# A nanobody interface on an alphaproteobacterial glutaredoxin

The nanobody covered a mixed surface on glutaredoxin from Alphaproteobacteria. The site ran from an arginine-bearing helix and the loop after it, across an acidic turn and strand, to helices near the C-terminus. Every structure and binding outcome described here came from computational prediction, and none was measured.

Target sequence: MAKVEIYTGMMCGFCSRALRLLDSKNVQYEQIDVSLSSELRAQMRSRAGGKTSVPQIFIDGDHIGGCRELYALETAGHLDGLLAA

Starting nanobody: QVQLQESGGGLVQPGSSLRLSCAASGFAFELRNMHWVRQAPGKGPEWVSSINAVTGTKNYATSVKGRFSISRDNPSKTLYLQMNSLRPEDSAVYYCARILYVDYRTGDFEVAYRGQGTQVTVSS

The predicted pose of the binder on its target:
């Protein structure tokens, strides 16, 4: 199974939507809450190519993007294969 | 199994261009982010460039930005690095890689898979 990491924050509707999709796949993921940590925000920004918004999702170390990009993979039929790896 | 094979290196003069290729097999290449890293003699490995499979976004180390261009051809499962305006400090073994972690600000990274590398030597 793939290693899934998702950076999230407080009051984040897109984070909730992304988490619901991941939960529907019955996969384990590491949720990294950046709400109270400037260090974790900087880490996310560095790993996400400068992006500062949440969520930011990584599968086996690959930066996927945010909620929109995760759902695009699902709609295209590619998400299950990436998660099963 | 994951296989990566780099080619296209050589000995060139400063200011020259080279195009590196990386043939990939054993994984869904079109769905994976791909990277170039390099290692010069007596130095630690250095992240060079990345291309995001989902968005197509390209990232470059400051030392190569504006001179190098990463690209991919998904049908042929091939990754490319166009290197222009080569300098002696670009001399290194270049590897294509899949990476477990990269920090684009610091250049810190952790390789999952890489090939054998291709030697680039820039000298007058």
């Amino acid at each position: 199974m793939a290693k899934v990491e998702i950076y999230t924050g407080m009051m984040c509707g897109f984070c909730s939507r992304a988490l619901r999709l991941l939960d529907s796949k019955n996969v384990q993921y590491e949720q990294i809450d950046v709400s109270l940590s400037s260090e974790l925000r900087a880490q996310m920004r560095s790993r996400a190519g400068g992006k500062t918004s949440v969520p930011q999702i990584f599968i086996d170390g690959d930066h996927i993007g945010g909620c929109r990009e995760l759902y695009a993979l699902e709609t295209a039929g590619h998400l299950d294969g990436l998660l099963a790896a | 199994q994951v296989q990566l094979q780099e080619s296209g290196g050589g000995l060139v003069q400063p200011g020259s261009s080279l195009r590196l290729s990386c043939a990939a097999s054993g994984f869904a290449f079109e769905l994976r982010n791909m990277h170039w890293v390099r290692q010069a003699p007596g130095k630690g490995p250095e992240w060079v460039s990345s291309i995001n499979a989902v968005t197509g976004t390209k990232n470059y180390a400051t030392s190569v930005k504006g001179r190098f261009s990463i690209s991919r051809d998904n049908p042929s499962k091939t990754l490319y690095l166009q290197m222009n305006s080569l300098r002696p400090e670009d001399s290194a073994v270049y590897y294509c890689a899949r990476i477990l972690y990269v920090d684009y600000r610091t250049g810190d990274f952790e390789v999952a898979y890489r090939g054998q590398g291709t030697q680039v030597t820039v000298s007058s």

Residues are numbered sequentially along each chain, without an antibody numbering scheme.

In the starting binder's CDR1, Leu31 lay against target His78 and Leu82, and Arg32 formed salt bridges with target Asp60 and Asp62. Binder Asn33 rested on Asp62, hydrogen-bonded to it through its own backbone, and also bonded to the backbone of target His63. In CDR2, Asn52 bonded to that same backbone, while Val54 leaned on target Glu69 and Leu73. In CDR3, Tyr101 met target Arg47, Tyr104 covered target Arg47 and Gly49, and Asp103, Tyr104 and Arg105 all hydrogen-bonded to target Ser46.

Each mutant carried one or more swaps in the binder and was compared with the template, meaning the best design up to that point.

## CDR2 and CDR3 near the target's Arg47 and Lys51

Thr57Glu improved predicted binding. The threonine had made no lasting contact, whereas the longer, negatively charged glutamate formed a salt bridge with target Lys51. That pairing probably outweighed the loss of a hydrogen bond between binder Arg105 and target Ser46. This mutant became the template.

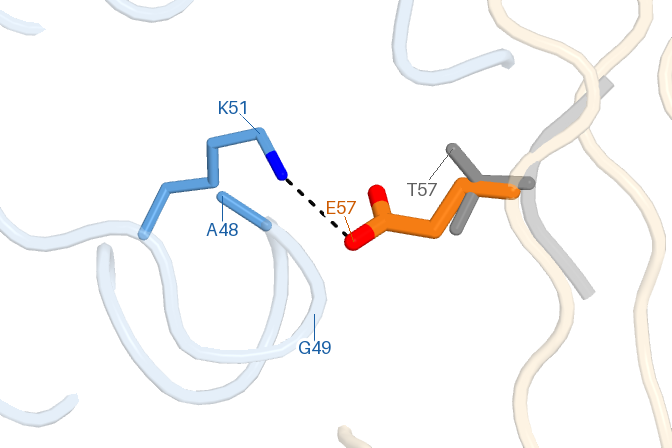
Thr57Glu is shown with the old side chain in gray, the new one in orange, and target Ala48, Gly49 and Lys51 in blue. Only one of the repeated predictions is pictured each time, with dashes for its possible hydrogen bonds; the text counts only contacts that most of the models share.

Tyr101Gln was predicted to be deleterious. Tyrosine had rested against target Arg47, but glutamine only grazed it. An aromatic ring offers an arginine a broad, flat surface, which the smaller amide probably could not replace. The template kept Tyr101.

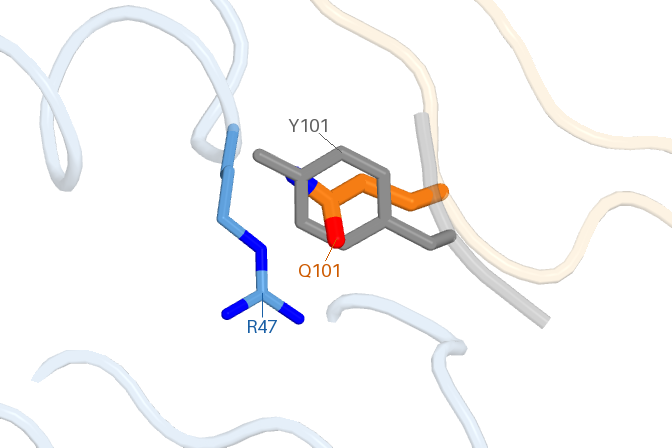
Tyr101Gln is shown beside target Arg47.

With Glu57Lys, predicted binding was reduced. The salt bridge to target Lys51 gave way to a hydrogen bond with the backbone of target Gly49. Binder Asn33 also lost its bond to target His63, and binder Val54 its contact with target Leu73. A positive charge near Lys51 was plausibly a poor match, and Glu57 stayed.

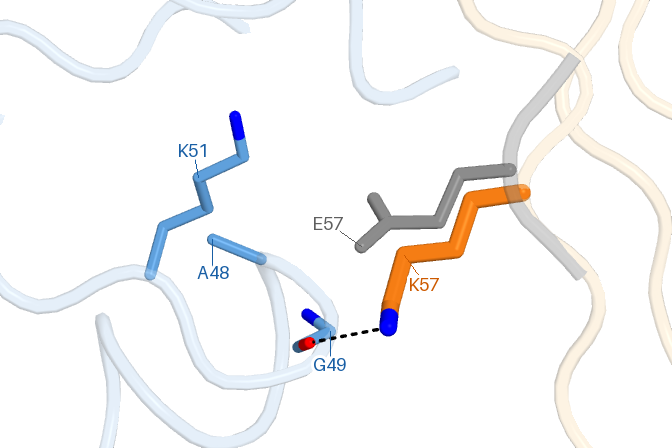
Glu57Lys is shown with target Ala48, Gly49 and Lys51.

## CDR1 and the target's histidines

Leu31Gln was computed to be unfavorable and was set aside. Both side chains lay against target His78, so the contacts alone did not explain the difference. A polar amide may have been less suited than leucine to being covered by the histidine ring.

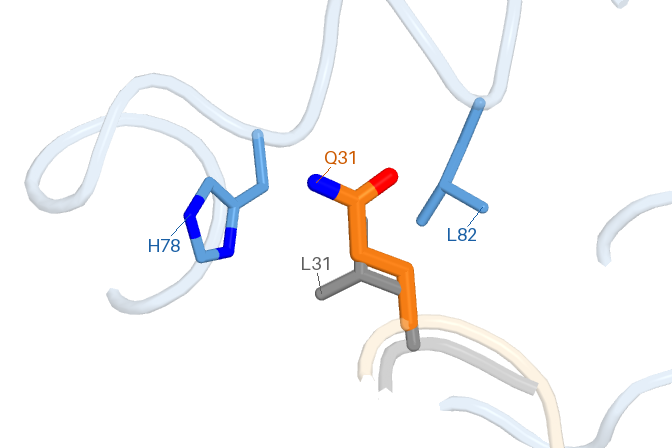
Leu31Gln appears next to target His78 and Leu82.

Asn33Tyr sharply reduced predicted binding. Asparagine had sat close against the target's strand, hydrogen-bonding to Asp62 and the His63 backbone. The mutant could not be placed reliably on the target, so its contacts were unknown, but a bulky ring may not have fitted where the short amide had. Asn33 was retained.

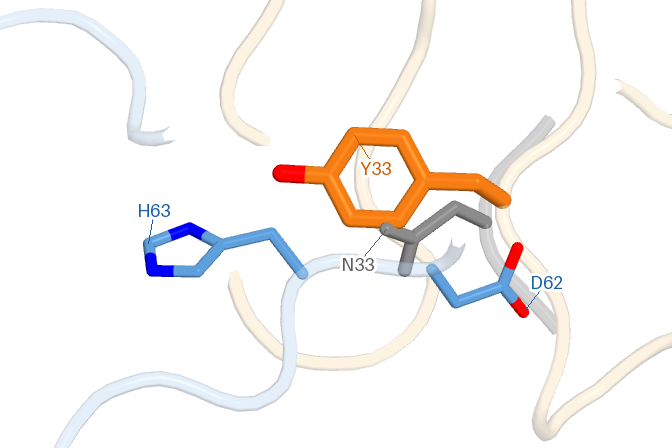
Asn33Tyr is drawn with target Asp62 and His63.

## CDR3 and the neighboring CDR2 contacts

The double swap Glu57Thr/Leu100Tyr was predicted to be deleterious and was not kept. Threonine gave up the salt bridge to target Lys51, and binder Val54 lost contact with target Leu73. Tyr100 skimmed target Asp60 and Gly61, as leucine had, and brushed Arg47 too. Thr57 had already ranked below Glu57, so the tyrosine's own effect remained unclear.

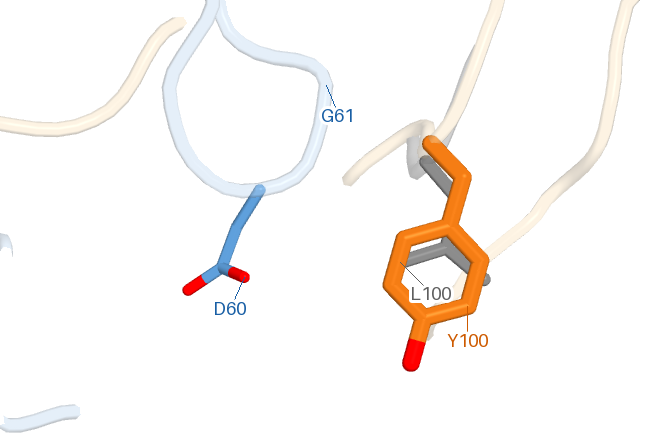
The Leu100Tyr swap is shown near target Asp60 and Gly61.

Leu100Ile left predicted binding essentially unchanged. Both isomers made only glancing contact with target Asp60 and Gly61, so moving the branch point of this hydrophobic side chain seemed to matter little. The template kept leucine.

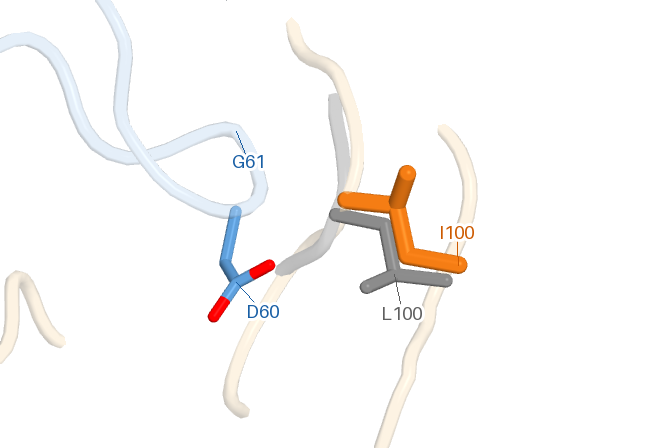
Leu100Ile appears with target Asp60 and Gly61.

Val54Ile/Tyr104Pro was computed to be strongly unfavorable. In the template, Val54 had touched target Glu69 and Leu73, while Tyr104 had covered target Arg47 and Gly49 and made a backbone-to-backbone hydrogen bond with Ser46. The mutant gave no trustworthy bound structure and was dropped. Proline lacks both an aromatic ring and a backbone NH, and isoleucine adds bulk, but neither swap was tested alone.

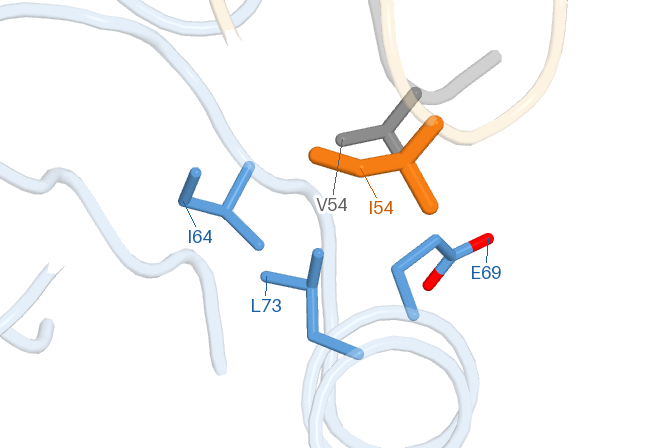
The Val54Ile swap is shown among target Ile64, Glu69 and Leu73.

Arg105Glu greatly improved predicted binding. In the template, the arginine had offered only a backbone hydrogen bond to target Ser46. Glutamate lay against that serine and formed a salt bridge with target Arg45. Reversing the charge probably replaced repulsion from this arginine-bearing helix with attraction. The mutant became the template, now carrying Glu57 and Glu105.

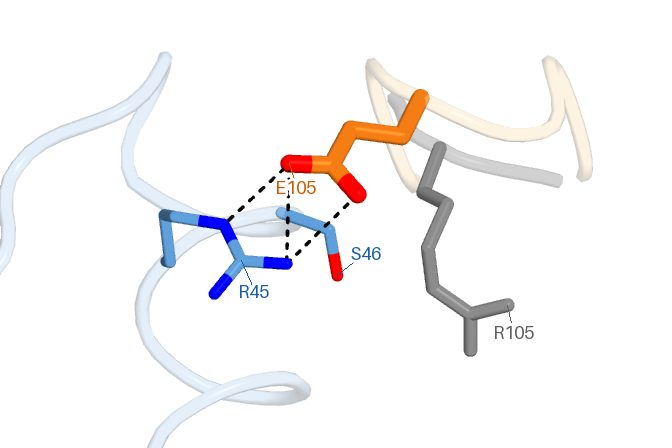
Arg105Glu is drawn beside target Arg45 and Ser46.

Tyr101Phe/Val102Trp was predicted to be highly deleterious. Phe101 kept only a trace of the tyrosine's contact with target Arg47, and Trp102, like the valine, scarcely reached target Ser46 and Arg47. Binder Tyr104 also came away from Arg47. Loosening both rings from that arginine may have explained the result, although the missing hydroxyl and the added bulk could not be judged separately. Neither swap was kept.

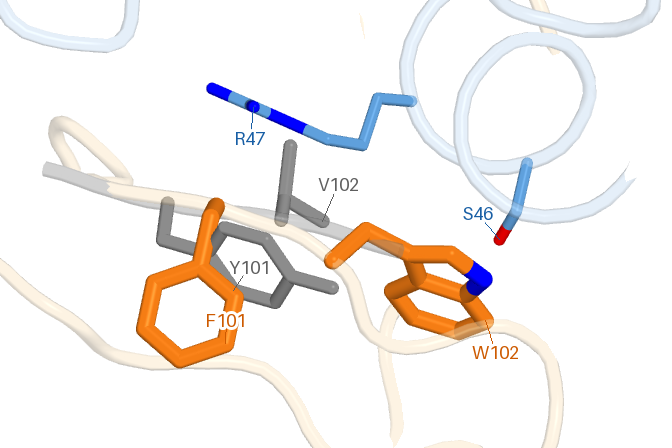
Tyr101Phe/Val102Trp is shown with target Ser46 and Arg47.

## CDR2 along the target's Gly49 loop

Glu57Ala reduced predicted binding. The short, uncharged alanine lost the salt bridge to target Lys51 and found no stable contact in its place. Threonine, lysine and alanine had now all ranked below glutamate, which supported the charge pair as the useful feature here. Glu57 remained.

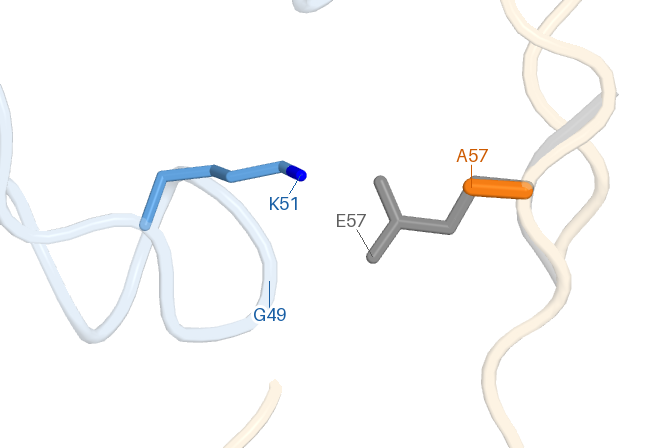
Glu57Ala appears near target Gly49 and Lys51.

Asn59Tyr/Glu105Thr was computed to be unfavorable, and the template stood. Tyrosine settled against target Gly49, which asparagine had only brushed. Threonine hydrogen-bonded to target Ser46 but lacked the glutamate's salt bridge to Arg45. The lost charge pair was a plausible cause, though the two swaps were not separated.

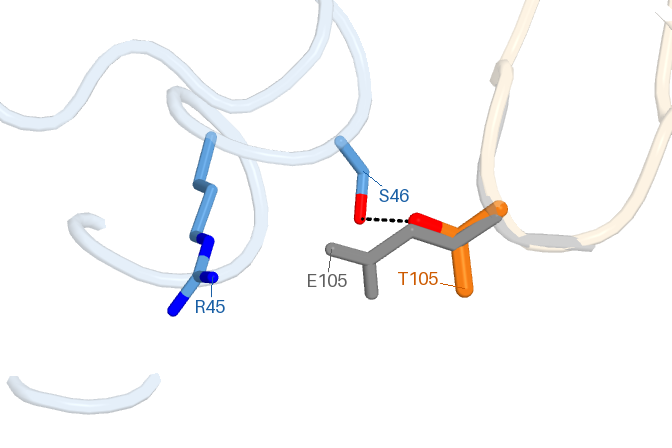
The Glu105Thr swap is shown with target Arg45 and Ser46.

## Nonpolar side chains of CDR1 and CDR3

Predicted binding was markedly reduced by Leu31His. Histidine kept the leucine's contacts with target His78 and Leu82 and added a hydrogen bond to His78, while binder Val54 gained contact with target Ile64. These contacts did not account for the outcome. As with glutamine, burying a polar group here may have been costly, even with a hydrogen bond in return. Leu31 stayed.

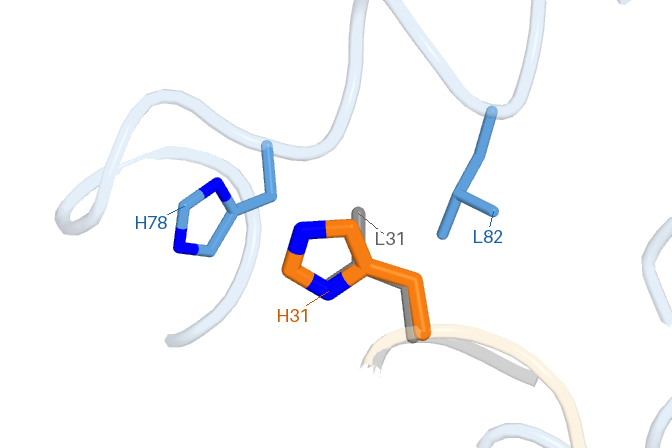
Leu31His is drawn against target His78 and Leu82.

Leu100Pro was predicted to be deleterious and was discarded. Proline grazed target Asp60 and Gly61 just as leucine had, leaving no explanation in the contacts. Since isoleucine had been tolerated, proline's restricted backbone may have disturbed the shape of CDR3.

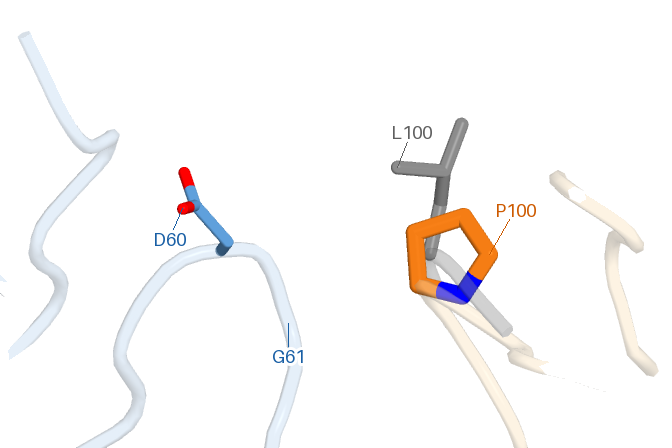
Leu100Pro is shown near target Asp60 and Gly61.

For Asn59Tyr/Tyr101Trp, the computed effect was unfavorable. Tyr59 again lay closer against target Gly49 than asparagine had, but Trp101 lost the contact with target Arg47 and made no other that lasted. This fitted a preference for tyrosine at binder position 101, although Tyr59 was never tested alone and could have contributed. Neither swap was carried forward.

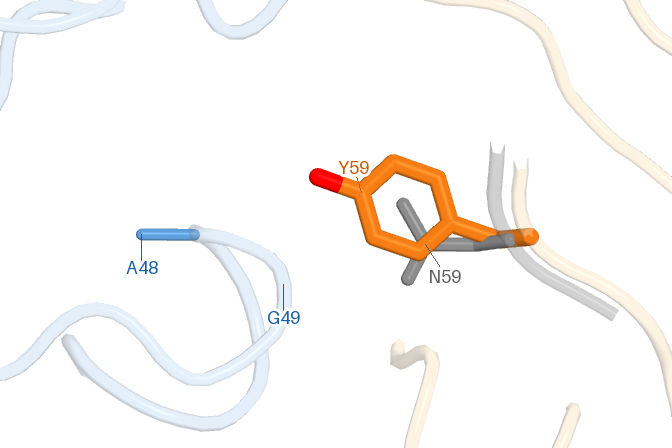
The Asn59Tyr swap appears beside target Ala48 and Gly49.

## The CDR1 edge beside the target's His78

Glu30Phe/Ile99Thr was predicted to be beneficial. Glu30 had lacked a steady partner, whereas phenylalanine rested on target His78. Ile99 had lightly touched target Asp60, Gly61 and Asp62, and threonine brushed only the two aspartates. The added aromatic contact was a plausible explanation, but the gain could be assigned only to the pair. Both swaps entered the template.

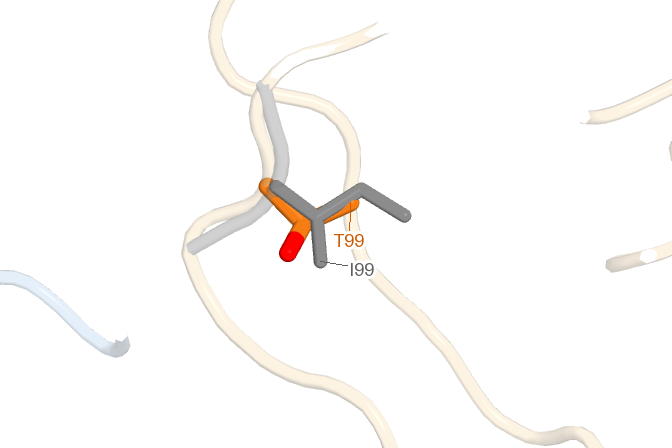
The Ile99Thr swap is shown with no target residue near enough to be drawn.

Phe30Ser/Asp103Leu severely reduced predicted binding and was not kept. It removed the ring that had met target His78 and the carboxylate of a residue that had hydrogen-bonded to target Ser46. No dependable binding arrangement emerged, so the new contacts were unknown, and either or both changes could have been responsible.

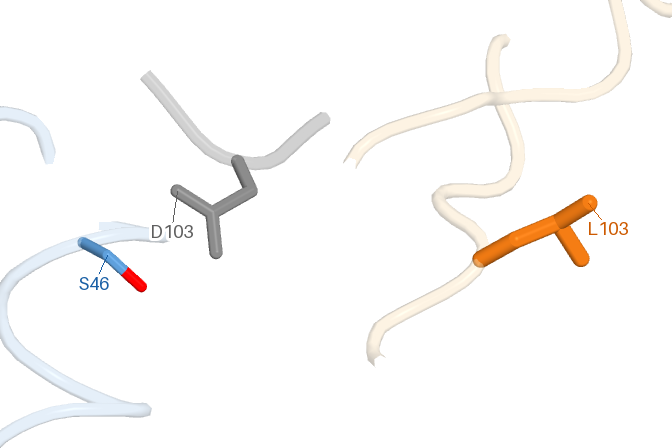
The Asp103Leu swap is shown near target Ser46, with the mutant laid onto the earlier design's pose.

Phe30Trp was computed to be unfavorable. Where phenylalanine had lain against target His78, tryptophan made only marginal contact. The larger ring system probably could not take up the same position, and the template retained Phe30.

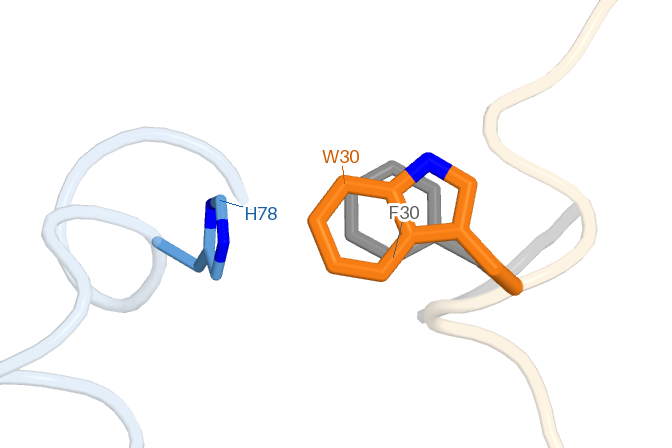
Phe30Trp is drawn next to target His78.

## The interface as a whole

The best design of the series carried Glu30Phe/Thr57Glu/Ile99Thr/Arg105Glu. Its predicted binding was greatly improved over the start, and its interface was modelled with confidence.

Final nanobody: QVQLQESGGGLVQPGSSLRLSCAASGFAFFLRNMHWVRQAPGKGPEWVSSINAVTGEKNYATSVKGRFSISRDNPSKTLYLQMNSLRPEDSAVYYCARTLYVDYETGDFEVAYRGQGTQVTVSS

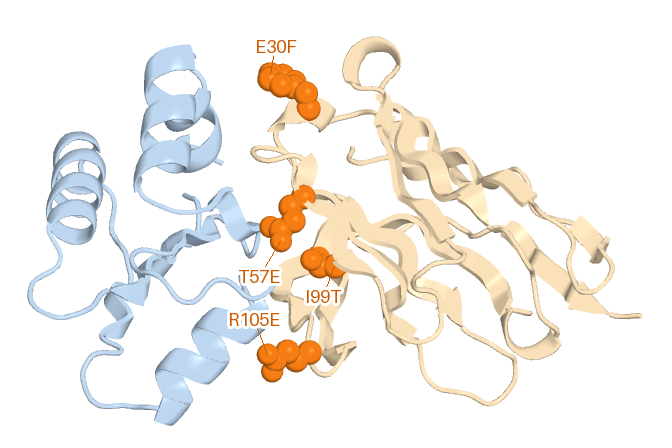
The whole final complex is shown with the target in pale blue, the binder in pale orange, and the side chains that differ from the start as orange spheres.

The predictions favored acidic side chains opposite the target's basic ones, with binder Glu57 facing Lys51 and binder Glu105 facing Arg45. Single swaps supported both. Near target His78 and Leu82, they favored nonpolar side chains of suitable size: leucine at binder position 31, and phenylalanine over tryptophan at 30, in a design that also carried Thr99. Target Arg47 was best accommodated with binder Tyr101 and Tyr104 in place, while binder position 100 accepted leucine or isoleucine.

The favored design also retained a polar network, with binder Arg32 paired to target Asp60, binder Asn33 and Asn52 bonded to the target's His63 backbone, and binder Asp103 bonded to target Ser46. Beside it, binder Val54 and Thr55 rested on target Glu69. Of these binder positions, only 33 was tested on its own.

The predictions argued against giving up either glutamate's charge pair, placing polar residues at 31, or replacing Tyr101. They also disfavored proline at 100 and a bulky ring at 33, where a small hydrogen-bonding side chain suited the target's strand.